Engineer: Which surface does this nanobody cover on its target, a nucleotidyltransferase domain protein from Meiothermus?

The target sequence: MATLAGETLESIVALIRERLSPLAIYLFGSQAEGQAQPGSDLDIAVLGSAPYDPWALFVLAQDLVVLQESQPEVDLVDLATAPPALRARVVTQGWRVYCANRLRCDLFEIRVLKEYAYLQEERRPILEDIQRRGRIYG

The starting nanobody: QVQLVESGGGLVQAGGSLRLSCVVSGSISSEYHAGWYRQAPGKQRELVAAISYNGGTRYVDSVKGRFTISKDNAKKTVYLQMNSLKPEDTADYFCNLATVIRPPREVWGQGTQVTVSS

Co-folded model of the target and the binder:
């Protein structure tokens, strides 16, 4: 089963830290869920104090491809601007591979989970109404 | 050292096309990422399109299907083909570069003005 070698992961984390100075870095998707194959995409999420410049993320993602011999596609997600559902997936199913300050990272994760739970309760009547009206007669 | 010169801007009617060029001069490795930004008066500069050293591209949603970024390494030129132009595309357009992997050294040009009249 092809997964990231420890030295490769260290290099990835080091480059992200150099470019973005993040509070946290997560792996998610197939790499975090134990389903990676040779050449699997690399899904990475980063958290900073503010949204990152899209150019900086593009450049870094492409450089992360170059850094790896297999040159997998790299998807680099900014948690500051990600949708609530994606943030919750990353926090619950991802692997936090770097954290600059544990308290701040833990508080972020708690906030993400509270926000997502609140949105699910707020959307509950809407989702149930859509299901009742989703039938198409025609 | 490395300089970028944008050209190809101008006045065009809505629905029209323009091709912007960004000529790279000076000493630079052949491996670089390039991008086009735009800035309308009173607004923040936004990334429009980017191309990686090996040809991968990204676009902001508002221009997908209308704009195409490309590069010609032999001519040291980065292009932005802009089709189906809309008045909201009116802005100063700037290109920039970053070398592959090395520290992010952003190089910017002076910009080229695009005005799209209705």
């Amino acid at each position: 089963m092809a997964t990231l070698a420890g030295e490769t992961l260290e290099s990835i984390v080091a480059l992200i830290r150099e470019r973005l100075s993040p509070l946290a870095i997560y792996l998610f998707g197939s790499q975090a869920e134990g389903q990676a194959q040779p050449g699997s995409d690399l899904d990475i999420a980063v958290l900073g104090s503010a949204p990152y410049d899209p150019w900086a993320l593009f450049v870094l993602a492409q450089d992360l491809v170059v850094l790896q011999e297999s040159q997998p596609e790299v998807d680099l997600v900014d948690l500051a601007t990600a949708p609530p559902a994606l943030r919750a997936r990353v926090v619950t199913q991802g692997w936090r591979v770097y954290c600059a300050n544990r308290l701040r990272c833990d508080l972020f994760e708690i906030r993400v989970l509270k926000e997502y739970a609140y949105l699910q309760e707020e959307r509950r009547p809407i989702l149930e109404d859509i299901q009742r009206r989703g039938r198409i007669y025609g | 050292q490395v300089q970028l010169v944008e050209s190809g801007g101008g006045l065009v009617q809505a629905g029209g096309s323009l091709r912007l060029s960004c000529v790279v001069s000076g000493s630079i490795s052949s491996e670089y990422h390039a991008g086009w930004y735009r800035q309308a008066p009173g607004k923040q500069r936004e990334l429009v399109a980017a191309i990686s050293y090996n040809g991968g591209t990204r676009y902001v949603d508002s221009v997908k299907g209308r704009f195409t970024i490309s590069k010609d390494n032999a001519k040291k030129t980065v292009y932005l083909q802009m089709n189906s132009l809309k008045p909201e595309d009116t802005a100063d357009y700037f290109c920039n570069l970053a070398t592959v992997i090395r520290p992010p050294r952003e190089v910017w040009g002076q910009g080229t003005q695009v005005t799209v009249s209705s």

Analyst: A mostly helical patch, where target P54, W55, F58, V59 and V66 form a hydrophobic strip, with R19, D53, Q62 and D63 alongside. The binder's framework and CDR2 cover the aromatic part, its CDR1 residue H33 hydrogen-bonds to target D63, and its CDR3 lies over target V59, V66 and R19. Numbering is sequential along each chain, without an antibody scheme. All the structures, and every gain, loss or tie, are computed rather than measured.

Engineer: What does I101->L do in the binder's CDR3?

Analyst: The variant is predicted to bind more tightly and becomes the best design so far. Like isoleucine, leucine rests against target D63 and V66 with a backbone hydrogen bond to D63, though the one to target R19 goes. Elsewhere, binder P104 gains contact with target V59, and binder E106 no longer sits near the like-charged target D53. Moving the side chain's branch outward may let the loop settle better.

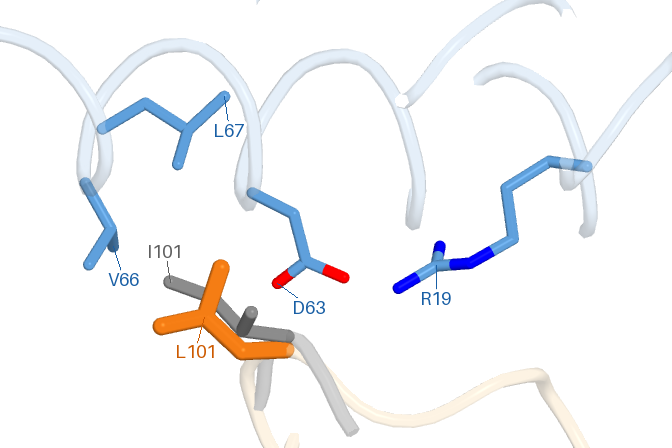
Binder edit I101->L, with the old side chain in gray, the new one in orange, and target R19, D63, V66 and L67 in blue. The close-ups each come from a single predicted structure, whose polar contacts are dashed; the discussion ignores those that don't recur across predictions.

Engineer: With L101 carried forward, what about R58->K in CDR2?

Analyst: That is predicted to be tolerated, with no clear gain, so arginine stays. Both residues lie against target F58. Each has a long hydrocarbon stem ending in a positive charge, and either seems adequate beside the ring.

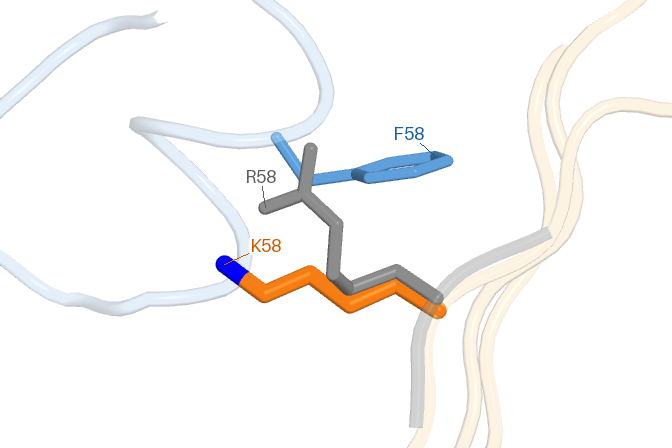
Binder edit R58->K beside target F58.

Engineer: And G35->L, in CDR1?

Analyst: It is predicted to bind far worse. Glycine only grazes target W55, and with leucine the binder cannot be placed reliably, so there are no new contacts to interpret. A plausible inference is that having no side chain here leaves room for the tryptophan.

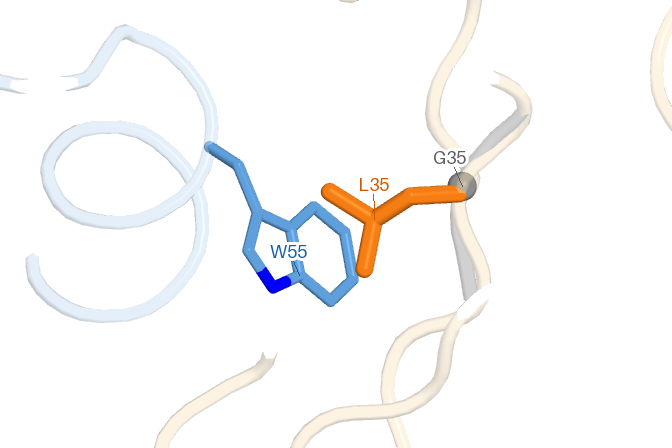
Binder edit G35->L near target W55, with the variant laid onto the earlier design's pose.

Engineer: How does L101->S fare in CDR3?

Analyst: It comes out far behind in the prediction. Serine only brushes target R19 and D63, losing leucine's packing and backbone hydrogen bond. Binder V100, R102 and P104 also lose their respective holds on target V66, R19 and V59. New contacts don't compensate: binder R102 meets target L15 and forms a salt bridge with target E18, and binder E106 hydrogen-bonds to target W55. Leucine appears to anchor the loop in a way a small polar residue cannot.

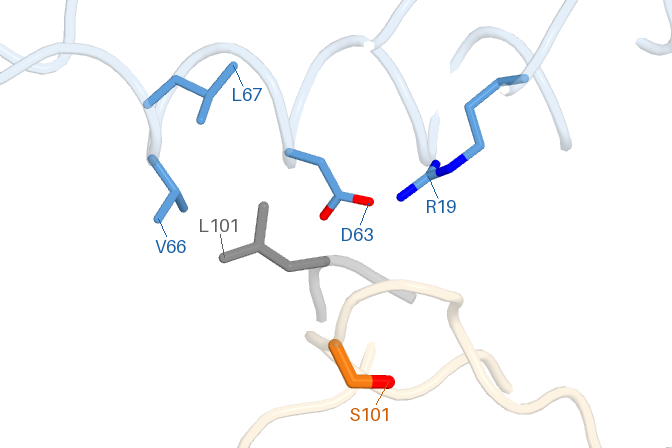
Binder edit L101->S with target R19, D63, V66 and L67.

Engineer: What if G35->E in CDR1 comes together with P104->Q in CDR3?

Analyst: The predicted effect is strongly negative. Before, binder G35 sits at the edge of target W55 and binder P104 leans on target V59; afterward, no dependable arrangement of the complex emerges. Crowding a charge against the tryptophan could be costly, in keeping with leucine's result at 35, but the two edits cannot be separated.

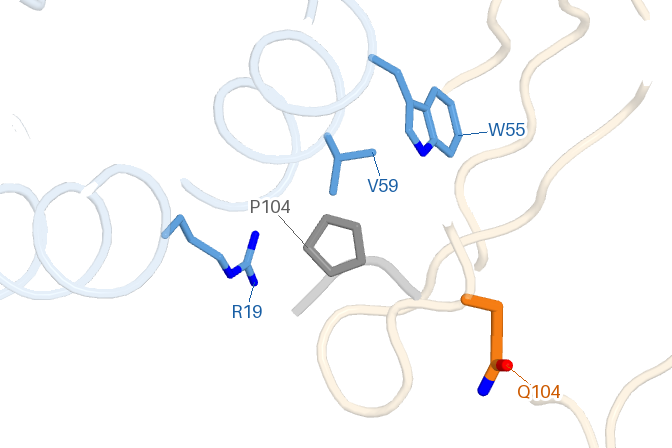
Binder edit P104->Q near target R19, W55 and V59, with the variant laid onto the earlier design's pose.

Engineer: What about N96->S with A98->H, both in CDR3?

Analyst: That pair is predicted to bind much more weakly. Serine skims target W55 as asparagine does, and histidine keeps alanine's contact with target V59, but binder P104 loses its own contact with V59. The larger histidine may displace the loop, although these modest changes explain neither the size of the drop nor which edit causes it.

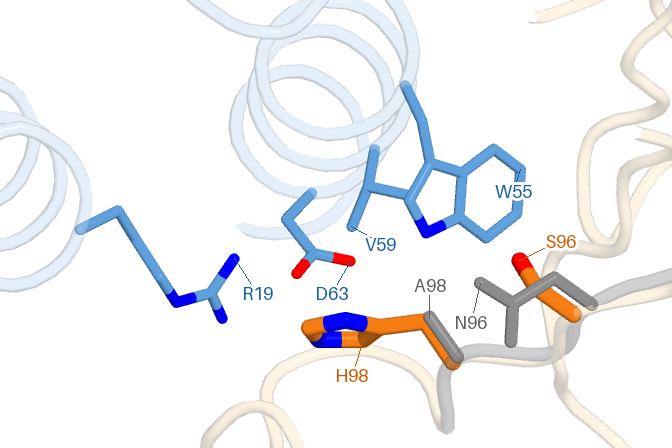
Binder edits N96->S and A98->H with target R19, W55, V59 and D63.

Engineer: What happens with Y53->N in CDR2?

Analyst: Predicted binding is about the same, and the edit isn't kept. The binder's tyrosine lies against target V66, whereas the shorter, polar asparagine finds no lasting partner. That ring contact apparently contributes little.

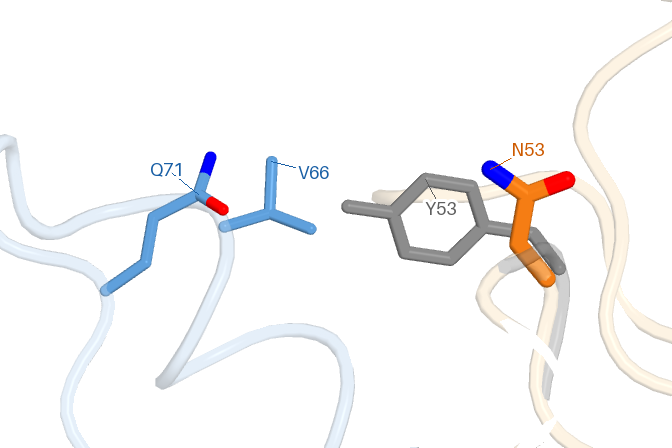
Binder edit Y53->N near target V66 and Q71.

Engineer: And the CDR3 pair R102->S and P103->G?

Analyst: The predicted effect is neutral, so neither is carried forward. Target R19 loses its hydrogen bond to the backbone of binder R102 and its packing with binder P103, and the replacements make only glancing contacts. Binder N96 gains a hydrogen bond to target W55, which might offset those losses, or they may simply matter little.

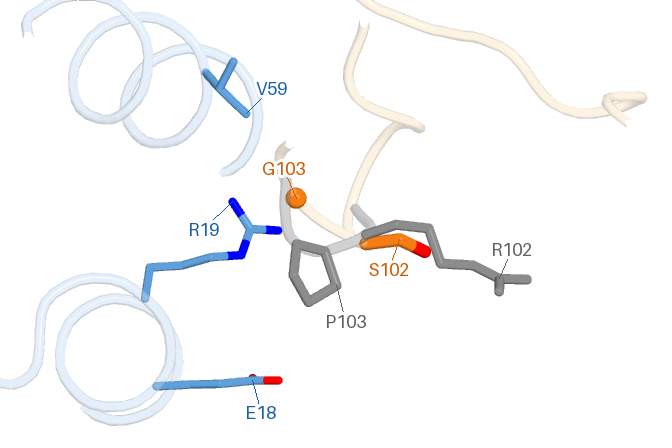
Binder edits R102->S and P103->G with target E18, R19 and V59.

Engineer: What does P104->K do in the same loop?

Analyst: It is predicted to bind worse. Proline sits against target V59, while lysine makes no persistent contact, and the backbone hydrogen bond from binder R102 to target R19 disappears too. Proline's compact, rigid ring probably both suits the valine and shapes the loop.

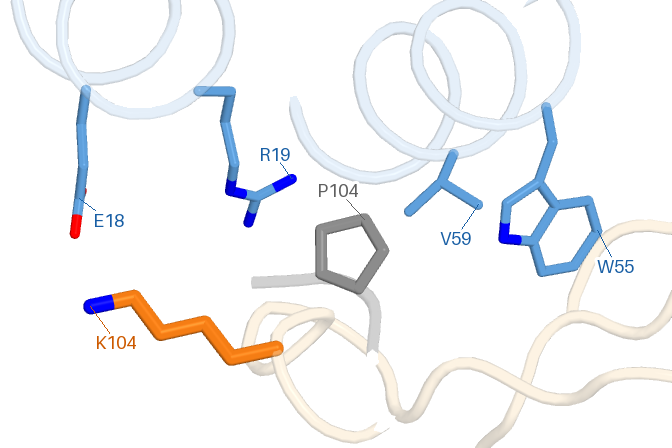
Binder edit P104->K with target E18, R19, W55 and V59.

Engineer: How about G56->K in CDR2 together with A98->Y in CDR3?

Analyst: The combination is predicted to be very damaging. Where glycine only grazes target F58, lysine forms a salt bridge with target E73. Tyrosine keeps alanine's contact with target V59, adds W55 and R19, and hydrogen-bonds to R19. Yet binder P104 comes off target V59, as in the variant with histidine at 98. Bulk there may disturb the loop despite the added contacts, though this variant isolates neither edit.

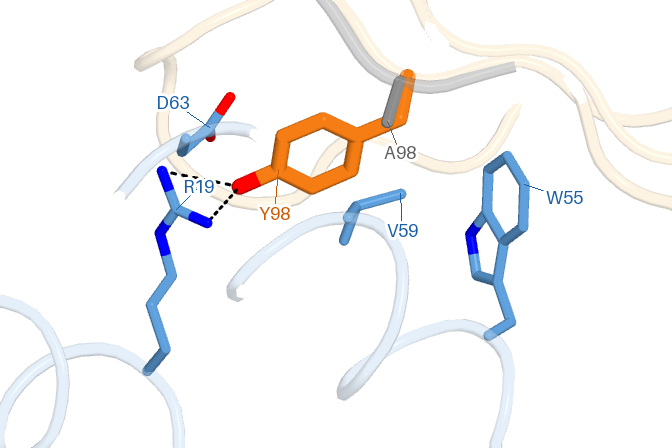
Binder edit A98->Y with target R19, W55, V59 and D63.

Engineer: And A98->G on its own?

Analyst: It is predicted to bind far more weakly. Alanine's methyl group rests on target V59, and without it the binder has no well-defined placement. Glycine removes a hydrophobic contact and loosens the backbone, and either could matter.

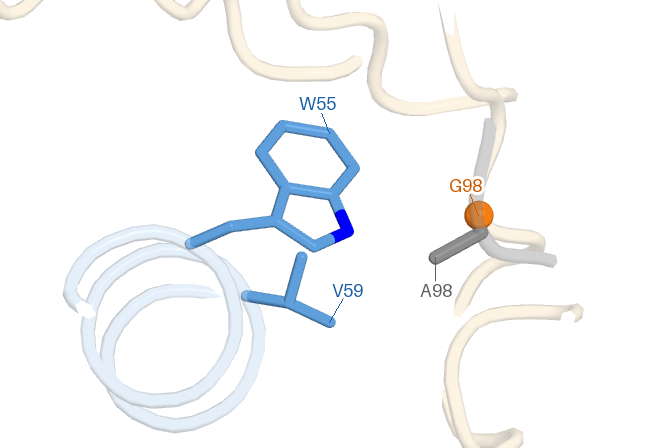
Binder edit A98->G beside target W55 and V59.

Engineer: Back in CDR2, what does Y53->D give?

Analyst: It comes out level with the best design so far in the prediction, and tyrosine stays. The binder's new aspartate gives up the contact with target V66 and gains no stable replacement. Even a negative charge seems acceptable here, perhaps because it can remain in water.

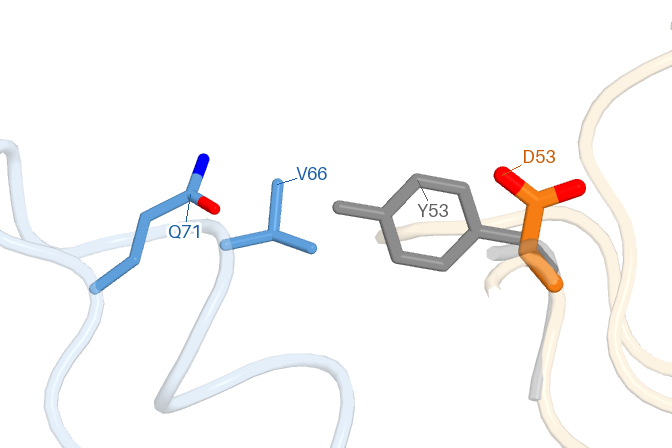
Binder edit Y53->D near target V66 and Q71.

Engineer: What about R102->H in CDR3?

Analyst: It is predicted to bind about equally well and isn't adopted. The backbone hydrogen bond to target R19 gives way to faint contacts with target R19, V59 and D63. Neither that bond nor arginine's charge looks essential.

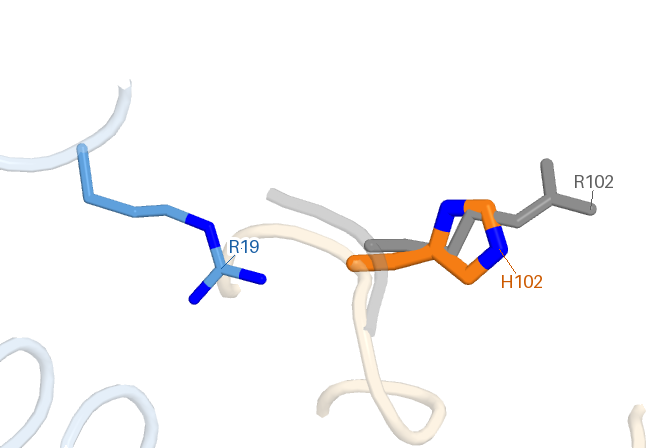
Binder edit R102->H beside target R19.

Engineer: How does Y53->F compare in CDR2?

Analyst: The predicted effect is negligible, leaving the best design so far unchanged. Phenylalanine lacks tyrosine's hydroxyl but keeps a ring against target V66. Since asparagine and aspartate fare similarly without that contact, this binder position seems permissive.

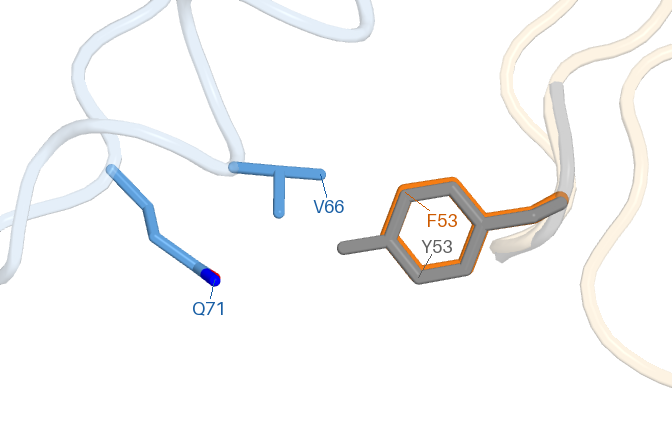
Binder edit Y53->F near target V66 and Q71.

Engineer: What happens with E31->P in CDR1 plus G56->K in CDR2?

Analyst: This variant comes out ahead in the prediction and becomes the best design so far. Lysine again trades glycine's slight touch on target F58 for a salt bridge with E73, in a target loop. Neither glutamate nor proline at binder position 31 has a lasting target contact. The bridge is the visible explanation, but proline could help by stiffening CDR1 or removing a negative charge, so the credit belongs to the pair. The result also points to A98->Y as the likelier problem in the earlier combination.

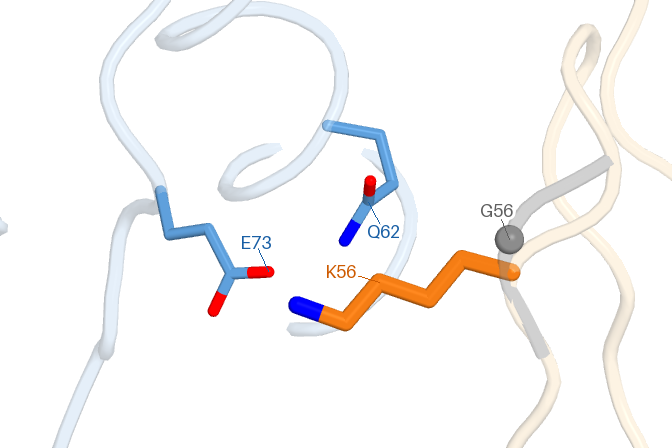
Binder edit G56->K with target Q62 and E73.

Engineer: With P31, K56 and L101 in place, what does R102->V do in CDR3?

Analyst: It is predicted to be tolerated without an advantage, so arginine remains. Valine loses the backbone hydrogen bond to target R19 and only skims R19 and D63. As with histidine, the interface seems to manage without that bond.

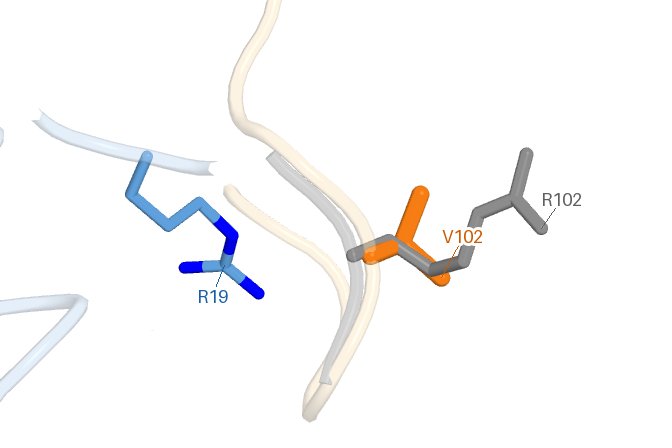
Binder edit R102->V beside target R19.

Engineer: And L101->V next door?

Analyst: That is predicted to bind much worse. Leucine's packing against target D63 and V66 and its backbone bond to D63 vanish, with nothing steady from valine in return. Binder R102 also loses its bond to target R19. Binder H33, N96 and E106 gain contacts with target W55, which don't make up the difference. Hydrophobicity alone seems insufficient: valine, like serine, probably lacks the reach of leucine and isoleucine.

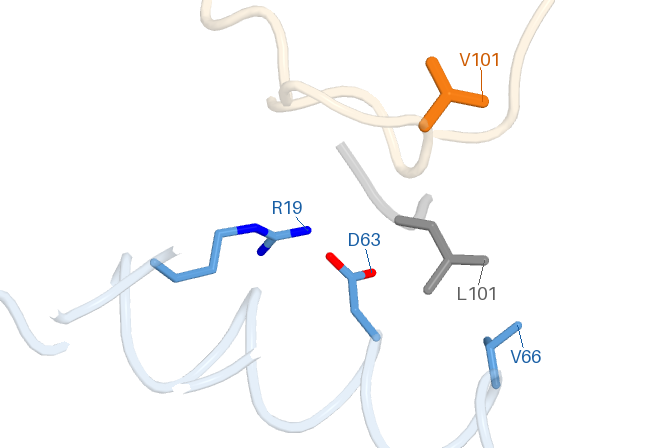
Binder edit L101->V with target R19, D63 and V66.

Engineer: What about R102->S by itself?

Analyst: Predicted binding is essentially unchanged, and the edit isn't kept. Serine preserves arginine's backbone hydrogen bond to target R19, which needs no particular side chain. This fits the other substitutions at binder position 102.

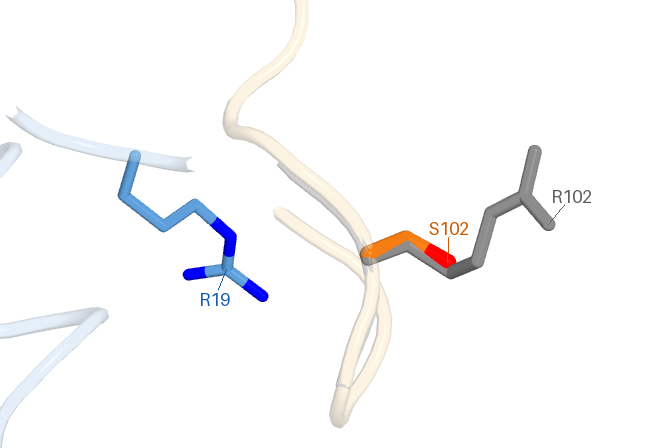
Binder edit R102->S beside target R19.

Engineer: Which design is best overall?

Analyst: The one carrying E31->P, G56->K and I101->L. It is predicted to bind far better than the starting nanobody, and its interface is modelled with confidence.

Its sequence: QVQLVESGGGLVQAGGSLRLSCVVSGSISSPYHAGWYRQAPGKQRELVAAISYNGKTRYVDSVKGRFTISKDNAKKTVYLQMNSLKPEDTADYFCNLATVLRPPREVWGQGTQVTVSS

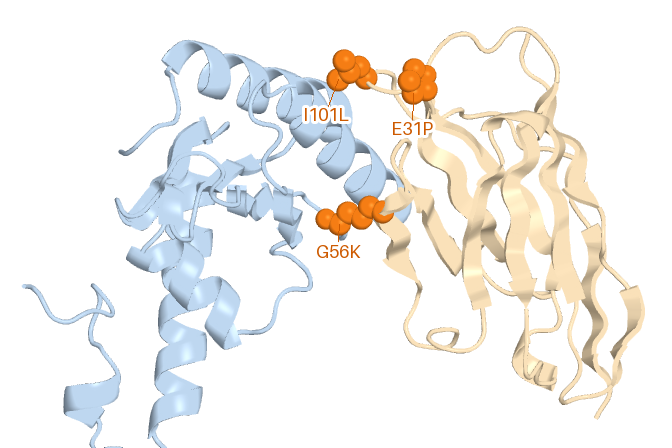
The whole final complex, with the target in pale blue, the binder in pale orange and the side chains that differ from the start as orange spheres.

Engineer: So what does this target want from a binder?

Analyst: The predictions favor a close fit along its hydrophobic helix. Binder Y37, L47, A50, S52 and R58 cover the patch of target P54, W55 and F58, while binder Y37 and H33 hydrogen-bond to target D53 and D63 respectively. Of those binder positions only 58 is varied, and it accepts lysine, so the others' importance is inferred from contacts alone.

In the binder's CDR3, the predictions favor leucine at 101 to reach target D63 and V66, with alanine at 98 and proline at 104 against target V59. They also favor glycine at binder 35 beside target W55, and lysine at binder 56 facing target E73, in company with proline at binder 31. Binder positions 53 and 102 accept varied side chains without predicted gain.

The things to avoid in the binder are short side chains at 101, glycine at 98, lysine at 104, bulk at 35 and probably large rings at 98. Extra contacts elsewhere are not expected to make up for unseating CDR3 from the helix.